# Side-chain changes in a minibinder designed against LptC

The target was the LPS export ABC transporter periplasmic protein LptC from Chlorobiaceae.

Target sequence: MLSGCGNPVKERRSPETGFIGLDHPVQESWKVRIALTENGVRRGVIEAGHGAEYRKNKSSEHHLDQGVRVDLFDINGHTTTTISAGKAVVHDNQDIEAEGNVIITSEGSTVIKTEYVKRTAKDKMIRSERFVTITRPGETIRGEGFETDQALRRYRIFRGSGESFIKQ

Starting binder sequence: NNKEKGSRAKIIPEGGDATIESDRDDENDTESKIKIYFDGEIIDIKLKADEDTEFELKLKPKKQ

In silico complex, binder last:
């Protein structure tokens, strides 16, 4: 008969992002690139191998995986900070949650390693409540939670300890 | 210059919790400001590369 479509590839009903509440994406994409903007100025770029957009009422979320990289720019357009992670969620308000072997690097040789961060678009701060290690030449600080500015110039580390050395 | 000389701070909580703020480069690469909140107190440390100083902070709560 004429119903011989042996072609439905198994459509994914839920993306493999691991975040709660995922039914069906309204759109899936590969080689995803999302711009972060403030007042018409590009403040960063998010790239991932795969992304899925979910829409609920008037809001949406992009769930990203397969290699997530976020580049953040200063007011002069220079990249100051890079975040890599296994997966991420980008919200309508441009908040970003990143999870899975999170590594944050700055042009000033600061490296932050943790399992989860959230960057809040409102204040551009990067925060986590997870265990964190912050390193740079001569310095190693650890803690349970942290806050930092986008350029990693000032950090506050909770339940912290470590060592800092500045060479002459 | 100065591979062996410089200023150091070690922060070692021995009970209680310390919040550490670090401000690595407000003015140039030769200074670092560290502020430690512990047991209701604030400890301000400025590390200057041209000073040969060491700070070792073993932090114990008064009621421990």
């Amino acid at each position: 008969m004429l119903s011989g479509c042996g072609n439905p590839v198994k459509e994914r009903r839920s993306p493999e992002t691991g975040f709660i509440g995922l039914d069906h994406p309204v759109q899936e994409s590969w080689k995803v690139r999302i711009a972060l903007t403030e007042n018409g100025v590009r403040r960063g770029v998010i790239e991932a191998g795969h992304g899925a957009e979910y829409r609920k009422n008037k809001s949406s979320e992009h769930h990203l995986d397969q290699g997530v990289r976020v580049d953040l720019f200063d007011i002069n357009g220079h990249t100051t900070t890079t975040i890599s992670a296994g997966k991420a969620v980008v919200h309508d308000n441009q908040d970003i949650e990143a999870e899975g072997n999170v590594i944050i690097t700055s042009e000033g040789s600061t490296v932050i390693k943790t399992e989860y961060v959230k960057r809040t678009a409102k204040d551009k701060m990067i925060r986590s409540e997870r265990f964190v290690t912050i390193t740079r030449p001569g310095e190693t600080i650890r803690g349970e939670g942290f806050e930092t500015d986008q350029a990693l110039r000032r950090y506050r580390i909770f339940r912290g300890s470590g060592e800092s050395f500045i060479k002459q | 210059n100065n591979k062996e000389k410089g200023s150091r701070a070690k922060i070692i909580p021995e009970g209680g919790d310390a919040t550490i703020e670090s401000d690595r480069d407000d003015e140039n690469d030769t200074e670092s400001k560290i502020k430690i909140y512990f047991d209701g107190e604030i400890i301000d440390i400025k590390l200057k590369a041209d000073e040969d100083t060491e700070f070792e902070l073993k932090l114990k709560p008064k009621k421990q």

All structures and binding changes described here were computed, not measured in the laboratory.

## The N-terminal region and the strand contacts

The first step, K3->Y, changed a binder loop residue that had no lasting contact with the target. The predicted affinity came out even with that of the starting sequence, which remained the working design. The tyrosine found no partner either. Binder R8 lost its salt bridge to target E163, and binder K10 its packing against that residue, at no apparent cost.

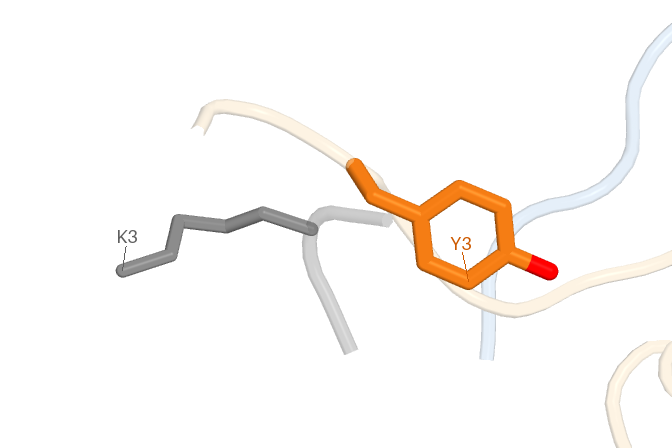
K3->Y, with the old binder overlaid on the new pose, the old side chain gray and the new one orange; target residues, blue in the close-ups, are too distant to appear here. In every panel, a dashed line is a polar contact in that particular model; the text counts only contacts that most of the models share.

The second step combined K10->E, I20->F, K48->E and A49->E. Binder K10 had rested against target E163, I20 against target G160 and S161, and A49 against target I166, while K48 had no regular partner. This variant was predicted to bind less tightly than the working design and was set aside. Binder E10 now placed a negative charge beside target E163, F20 extended its packing to target I141 and I157, E48 grazed target I166, and E49 lay against target I166 and Q168. New salt bridges, from binder D25 to target R153 and binder E27 to target R136, did not compensate. Charge repulsion or added bulk may have contributed, but no single change could be blamed.

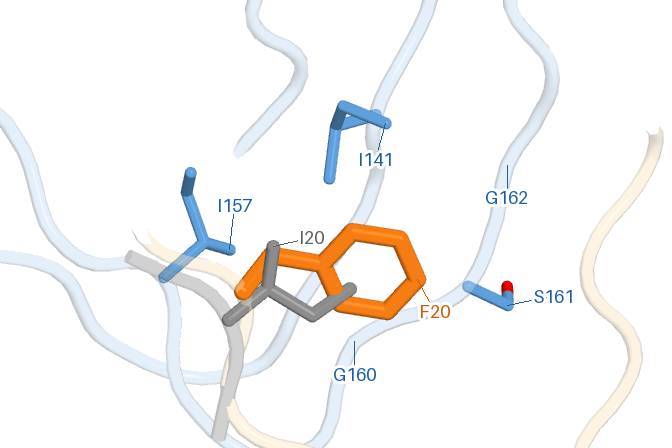
I20->F with target I141, I157, G160, S161 and G162.

Next came S22->D, in the binder's second strand, where serine had packed against target Y155 and shared a backbone hydrogen bond with it. The modelled interface was plausibly more stable, and the variant became the working design. Aspartate kept those contacts and added a salt bridge to target R136 and hydrogen bonds to target Y155 and S164. Binder R24 also gained a hydrogen bond to the backbone of target F165. These additions probably outweighed the like charge of nearby target E139.

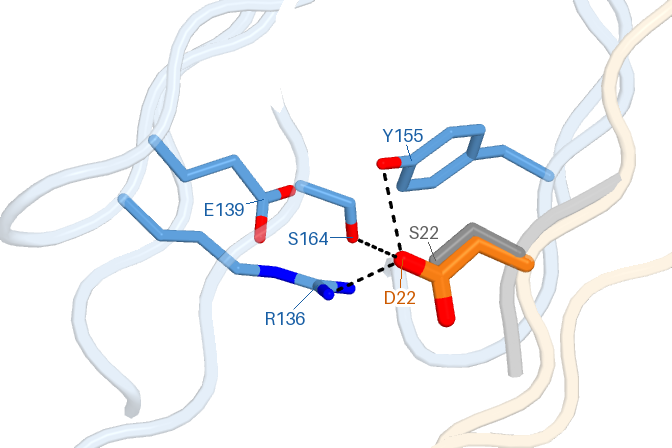
S22->D with target R136, E139, Y155 and S164.

## The periphery and the loops

In the binder's third strand, E31->L replaced a glutamate that only brushed target I166. Introducing it left the predicted affinity about the same, and it was not carried forward. Leucine made equally marginal contact, so its nonpolar surface presumably had little to cover.

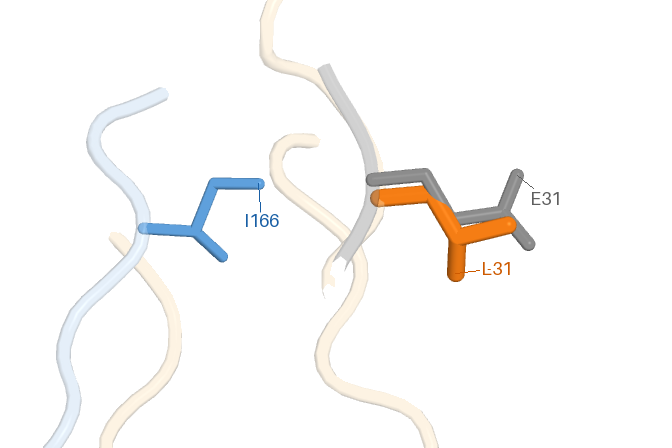
E31->L with target I166.

The change E4->D shortened a binder loop residue that had packed against target F165 and K167 and formed a salt bridge with the latter. The variant was expected to bind as well as the working design, which was retained. Aspartate still reached target F165 but lost K167, suggesting that this ion pair contributed little.

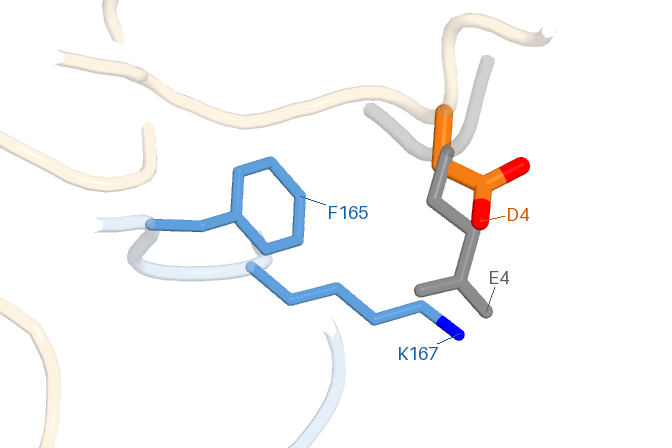
E4->D with target F165 and K167.

With E27->Q, the charge was removed from a binder loop residue that had no persistent target contact. The computed affinity came out level with the working design's, so glutamate stayed. Glutamine likewise engaged nothing, which probably explained the indifference.

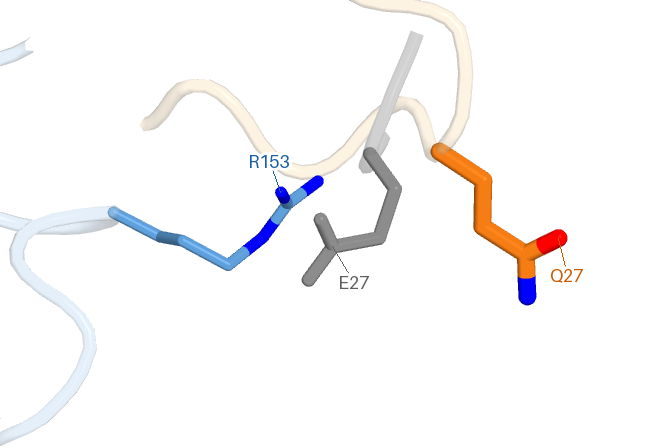
E27->Q with target R153.

The seventh step made K5->D, A9->Y, K10->N and R24->Q together. Binder K5 and A9 had formed backbone hydrogen bonds with target Q168 and S164, respectively, and binder K10 had packed against target E163. Binder R24, although pressed against the like-charged target R136, had made a salt bridge to target E139 and hydrogen bonds to the backbone of target R153 and F165. The variant was predicted to bind far less tightly than the working design and was discarded. Its placement on the target was too uncertain for new contacts to be described. Loss of the arginine's network, or crowding of the paired strands by tyrosine, could have been responsible, but neither was tested alone.

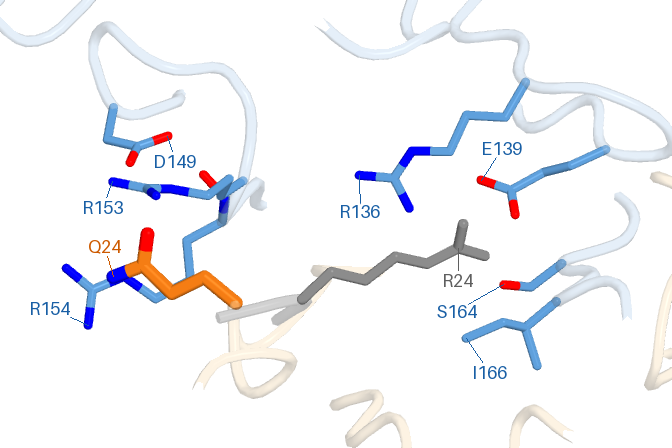
R24->Q, with the variant overlaid on the earlier design's pose, alongside target R136, E139, D149, R153, R154, S164 and I166.

The change E27->L placed a nonpolar side chain where the binder's glutamate had lacked a steady partner. The modelled interface was plausibly as stable as before, and the working design stood. Leucine stayed clear of the target, as glutamine had, so this position appeared to matter little to the interface.

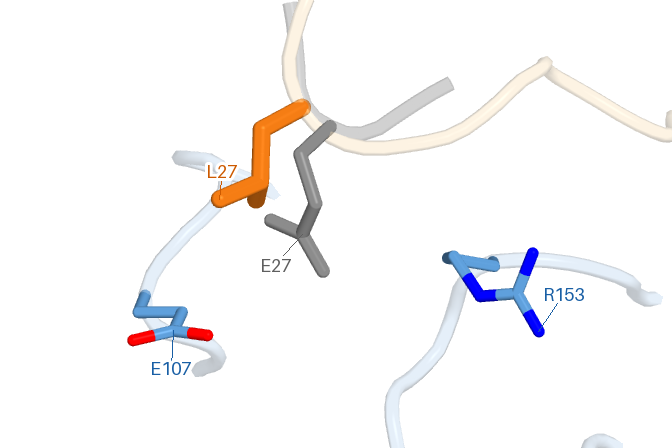
E27->L with target E107 and R153.

## The second strand and the surface around target I166

The ninth step was I20->T. The binder's isoleucine had lain against target G160 and S161 while its backbone bonded to target I157. Introducing threonine lowered the predicted affinity sharply, and isoleucine was kept. The backbone hydrogen bond survived, but the packing was lost. Glycine has no side chain and leaves room for a neighbour to fill, and the smaller, more polar threonine probably could not cover that space. Size alone was no guarantee, since the larger phenylalanine had appeared in a variant that also fared worse, albeit with other changes.

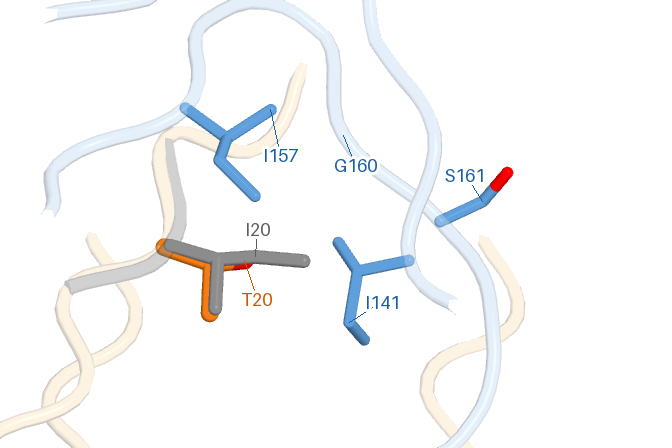
I20->T with target I141, I157, G160 and S161.

Further along the strand, D23->N neutralised a binder aspartate that packed against target R154. This variant was expected to bind about as well as the working design and was not adopted. Asparagine, similar in shape, packed in the same way. The salt bridge seen here in the starting design was already absent from the working design, so the charge may have had little left to offer.

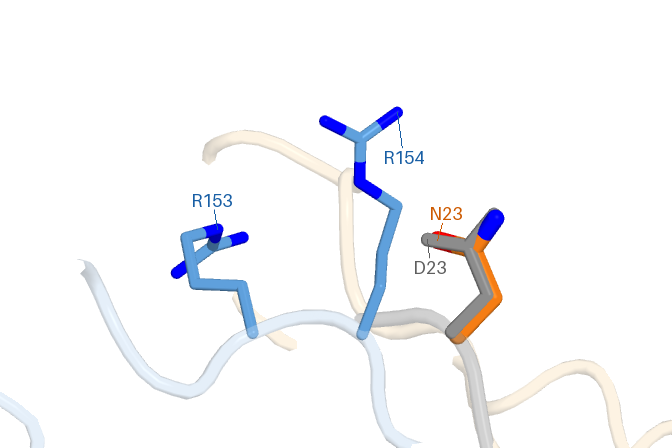
D23->N with target R153 and R154.

The change A49->F enlarged a binder loop residue that had sat against target I166. The predicted affinity fell behind that of the working design, and alanine remained. Phenylalanine lost the contact with target I166 and instead packed against target Q168, forming a hydrogen bond to it through the binder's backbone. Binder E21 also lost its packing against target R156. The site seemed to suit a small residue, a reading consistent with the earlier combination containing A49->E.

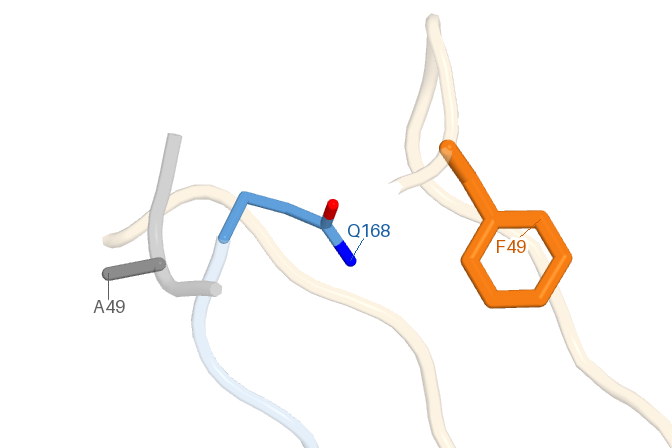
A49->F with target Q168, the old binder overlaid on the new pose.

The twelfth step, D22->V, replaced the binder aspartate that bonded to target R136, Y155 and S164 and lay close to target E139. The variant was predicted to bind more tightly and became the working design. Valine kept only the backbone hydrogen bond and packing with target Y155, so the contacts alone did not explain the gain. Aspartate may have improved on serine through its polar bonds while still paying for partial burial near target E139. Valine would avoid that cost, and its branched side chain is well suited to a β-strand.

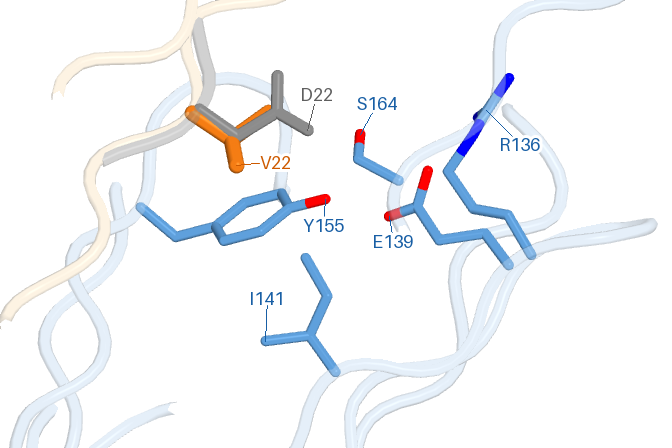
D22->V with target R136, E139, I141, Y155 and S164.

## The paired strands and their neighbours

The following step combined A9->V, D25->S, S32->V and F55->Y. Binder A9 had shared a backbone hydrogen bond with target S164, D25 had skimmed target R153, S32 had lightly touched target S164 and I166, and F55 had no steady partner. The modelled interface was plausibly more stable, and all four changes entered the working design. Binder V9 preserved the backbone bond, S25 grazed target R153 and R154, and Y55 stayed off the interface, while V32 now packed against target I166. That nonpolar contact and the preference of valine for strands were reasonable explanations, although the changes were never separated.

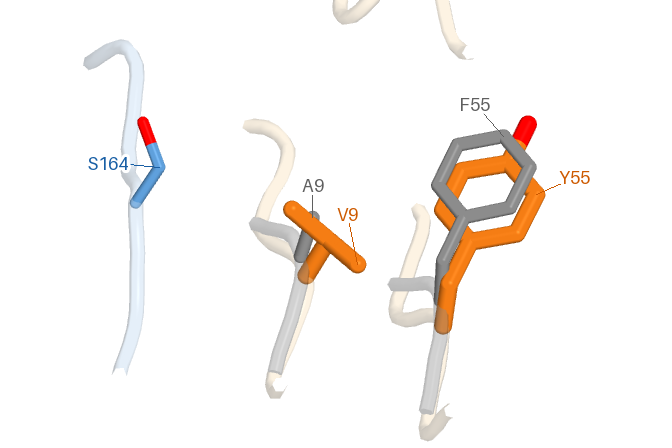
A9->V and F55->Y with target S164.

Another step joined E4->K, S7->A, T19->E and V22->I. Binder E4 had contacted target F165 and K167, S7 had paired with the backbone of target I166, T19 had rested on target R156 and F158, and V22 on target Y155. Together the changes left the predicted affinity about the same, and none was carried forward. Binder A7 kept the backbone pairing, E19 added a salt bridge to target R156, and I22 additionally reached target I141. Binder K4, however, lost the salt bridge and hardly met target K167, and the backbone bond to target Q168 passed from binder K5 to A49. Gains and losses may have cancelled, or each may have been small.

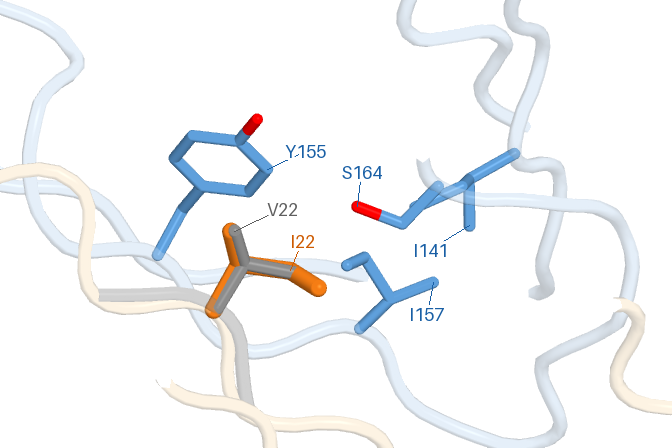
V22->I with target I141, Y155, I157 and S164.

The change T19->I altered the binder threonine lying against target R156 and F158. The variant was expected to match the working design in binding strength, and threonine was retained. Isoleucine packed against the same residues, suggesting that extra nonpolar bulk brought no advantage there.

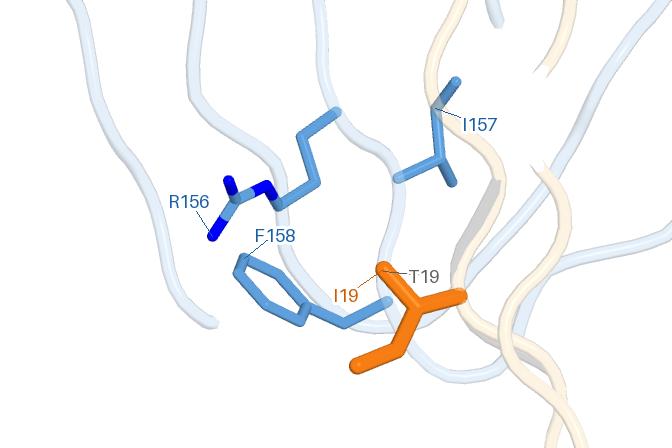
T19->I with target R156, I157 and F158.

In the binder's fourth strand, L47->I replaced a leucine that packed against target S164. The computed affinity came out even, leaving the working design unchanged. Isoleucine packed against target I166 instead, and binder R8 gained a hydrogen bond to the backbone of target G138. The two isomers apparently offered comparable packing.

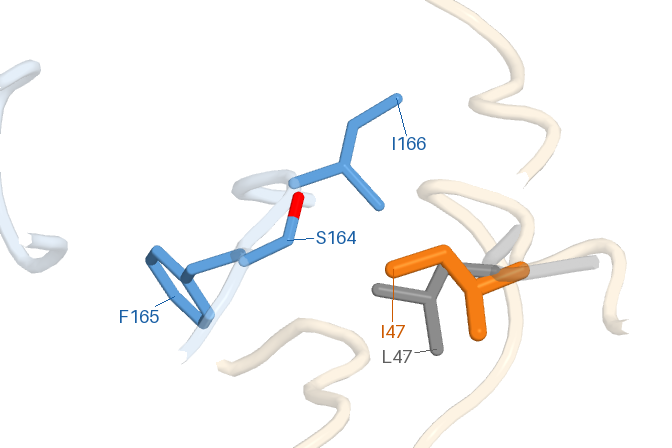
L47->I with target S164, F165 and I166.

## What the target favours in a binder

The best design overall came from the thirteenth step and carried A9->V, S22->V, D25->S, S32->V and F55->Y relative to the start. It was predicted to bind far better than the starting design, with a confidently modelled interface.

Final binder sequence: NNKEKGSRVKIIPEGGDATIEVDRSDENDTEVKIKIYFDGEIIDIKLKADEDTEYELKLKPKKQ

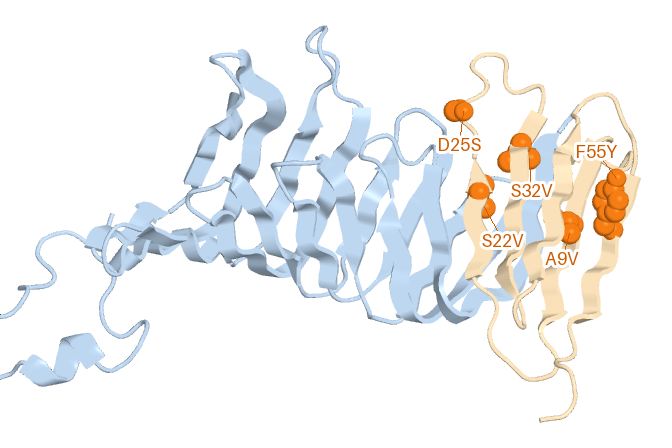
The whole final complex, with the target pale blue, the binder pale orange and the side chains that differ from the start as orange spheres.

The predictions favoured a binder that paired its backbone with the target along two stretches. Binder K5, S7, V9 and I11 bonded to target Q168, I166, S164 and G162, while binder A18, I20, V22 and R24 followed the target from G160 back to R153.

Among binder side chains, the clearest preferences were for isoleucine at position 20, covering target I157, G160 and S161, valine at position 22 against target Y155, and a small alanine at position 49 beside target I166. Valines at positions 9 and 32 were supported only as part of a combination. Binder R24, with its salt bridge to target E139, appeared worth preserving, though it was never changed alone. Binder positions 3, 4, 19, 23, 27, 31 and 47 tolerated the substitutions tried, and additional salt bridges were no reliable route to higher predicted affinity.

The predictions argued against a small polar residue at binder position 20 and a bulky one at position 49. More tentatively, they discouraged an acidic side chain at position 10, facing target E163, and large aromatic rings at positions 9 and 20.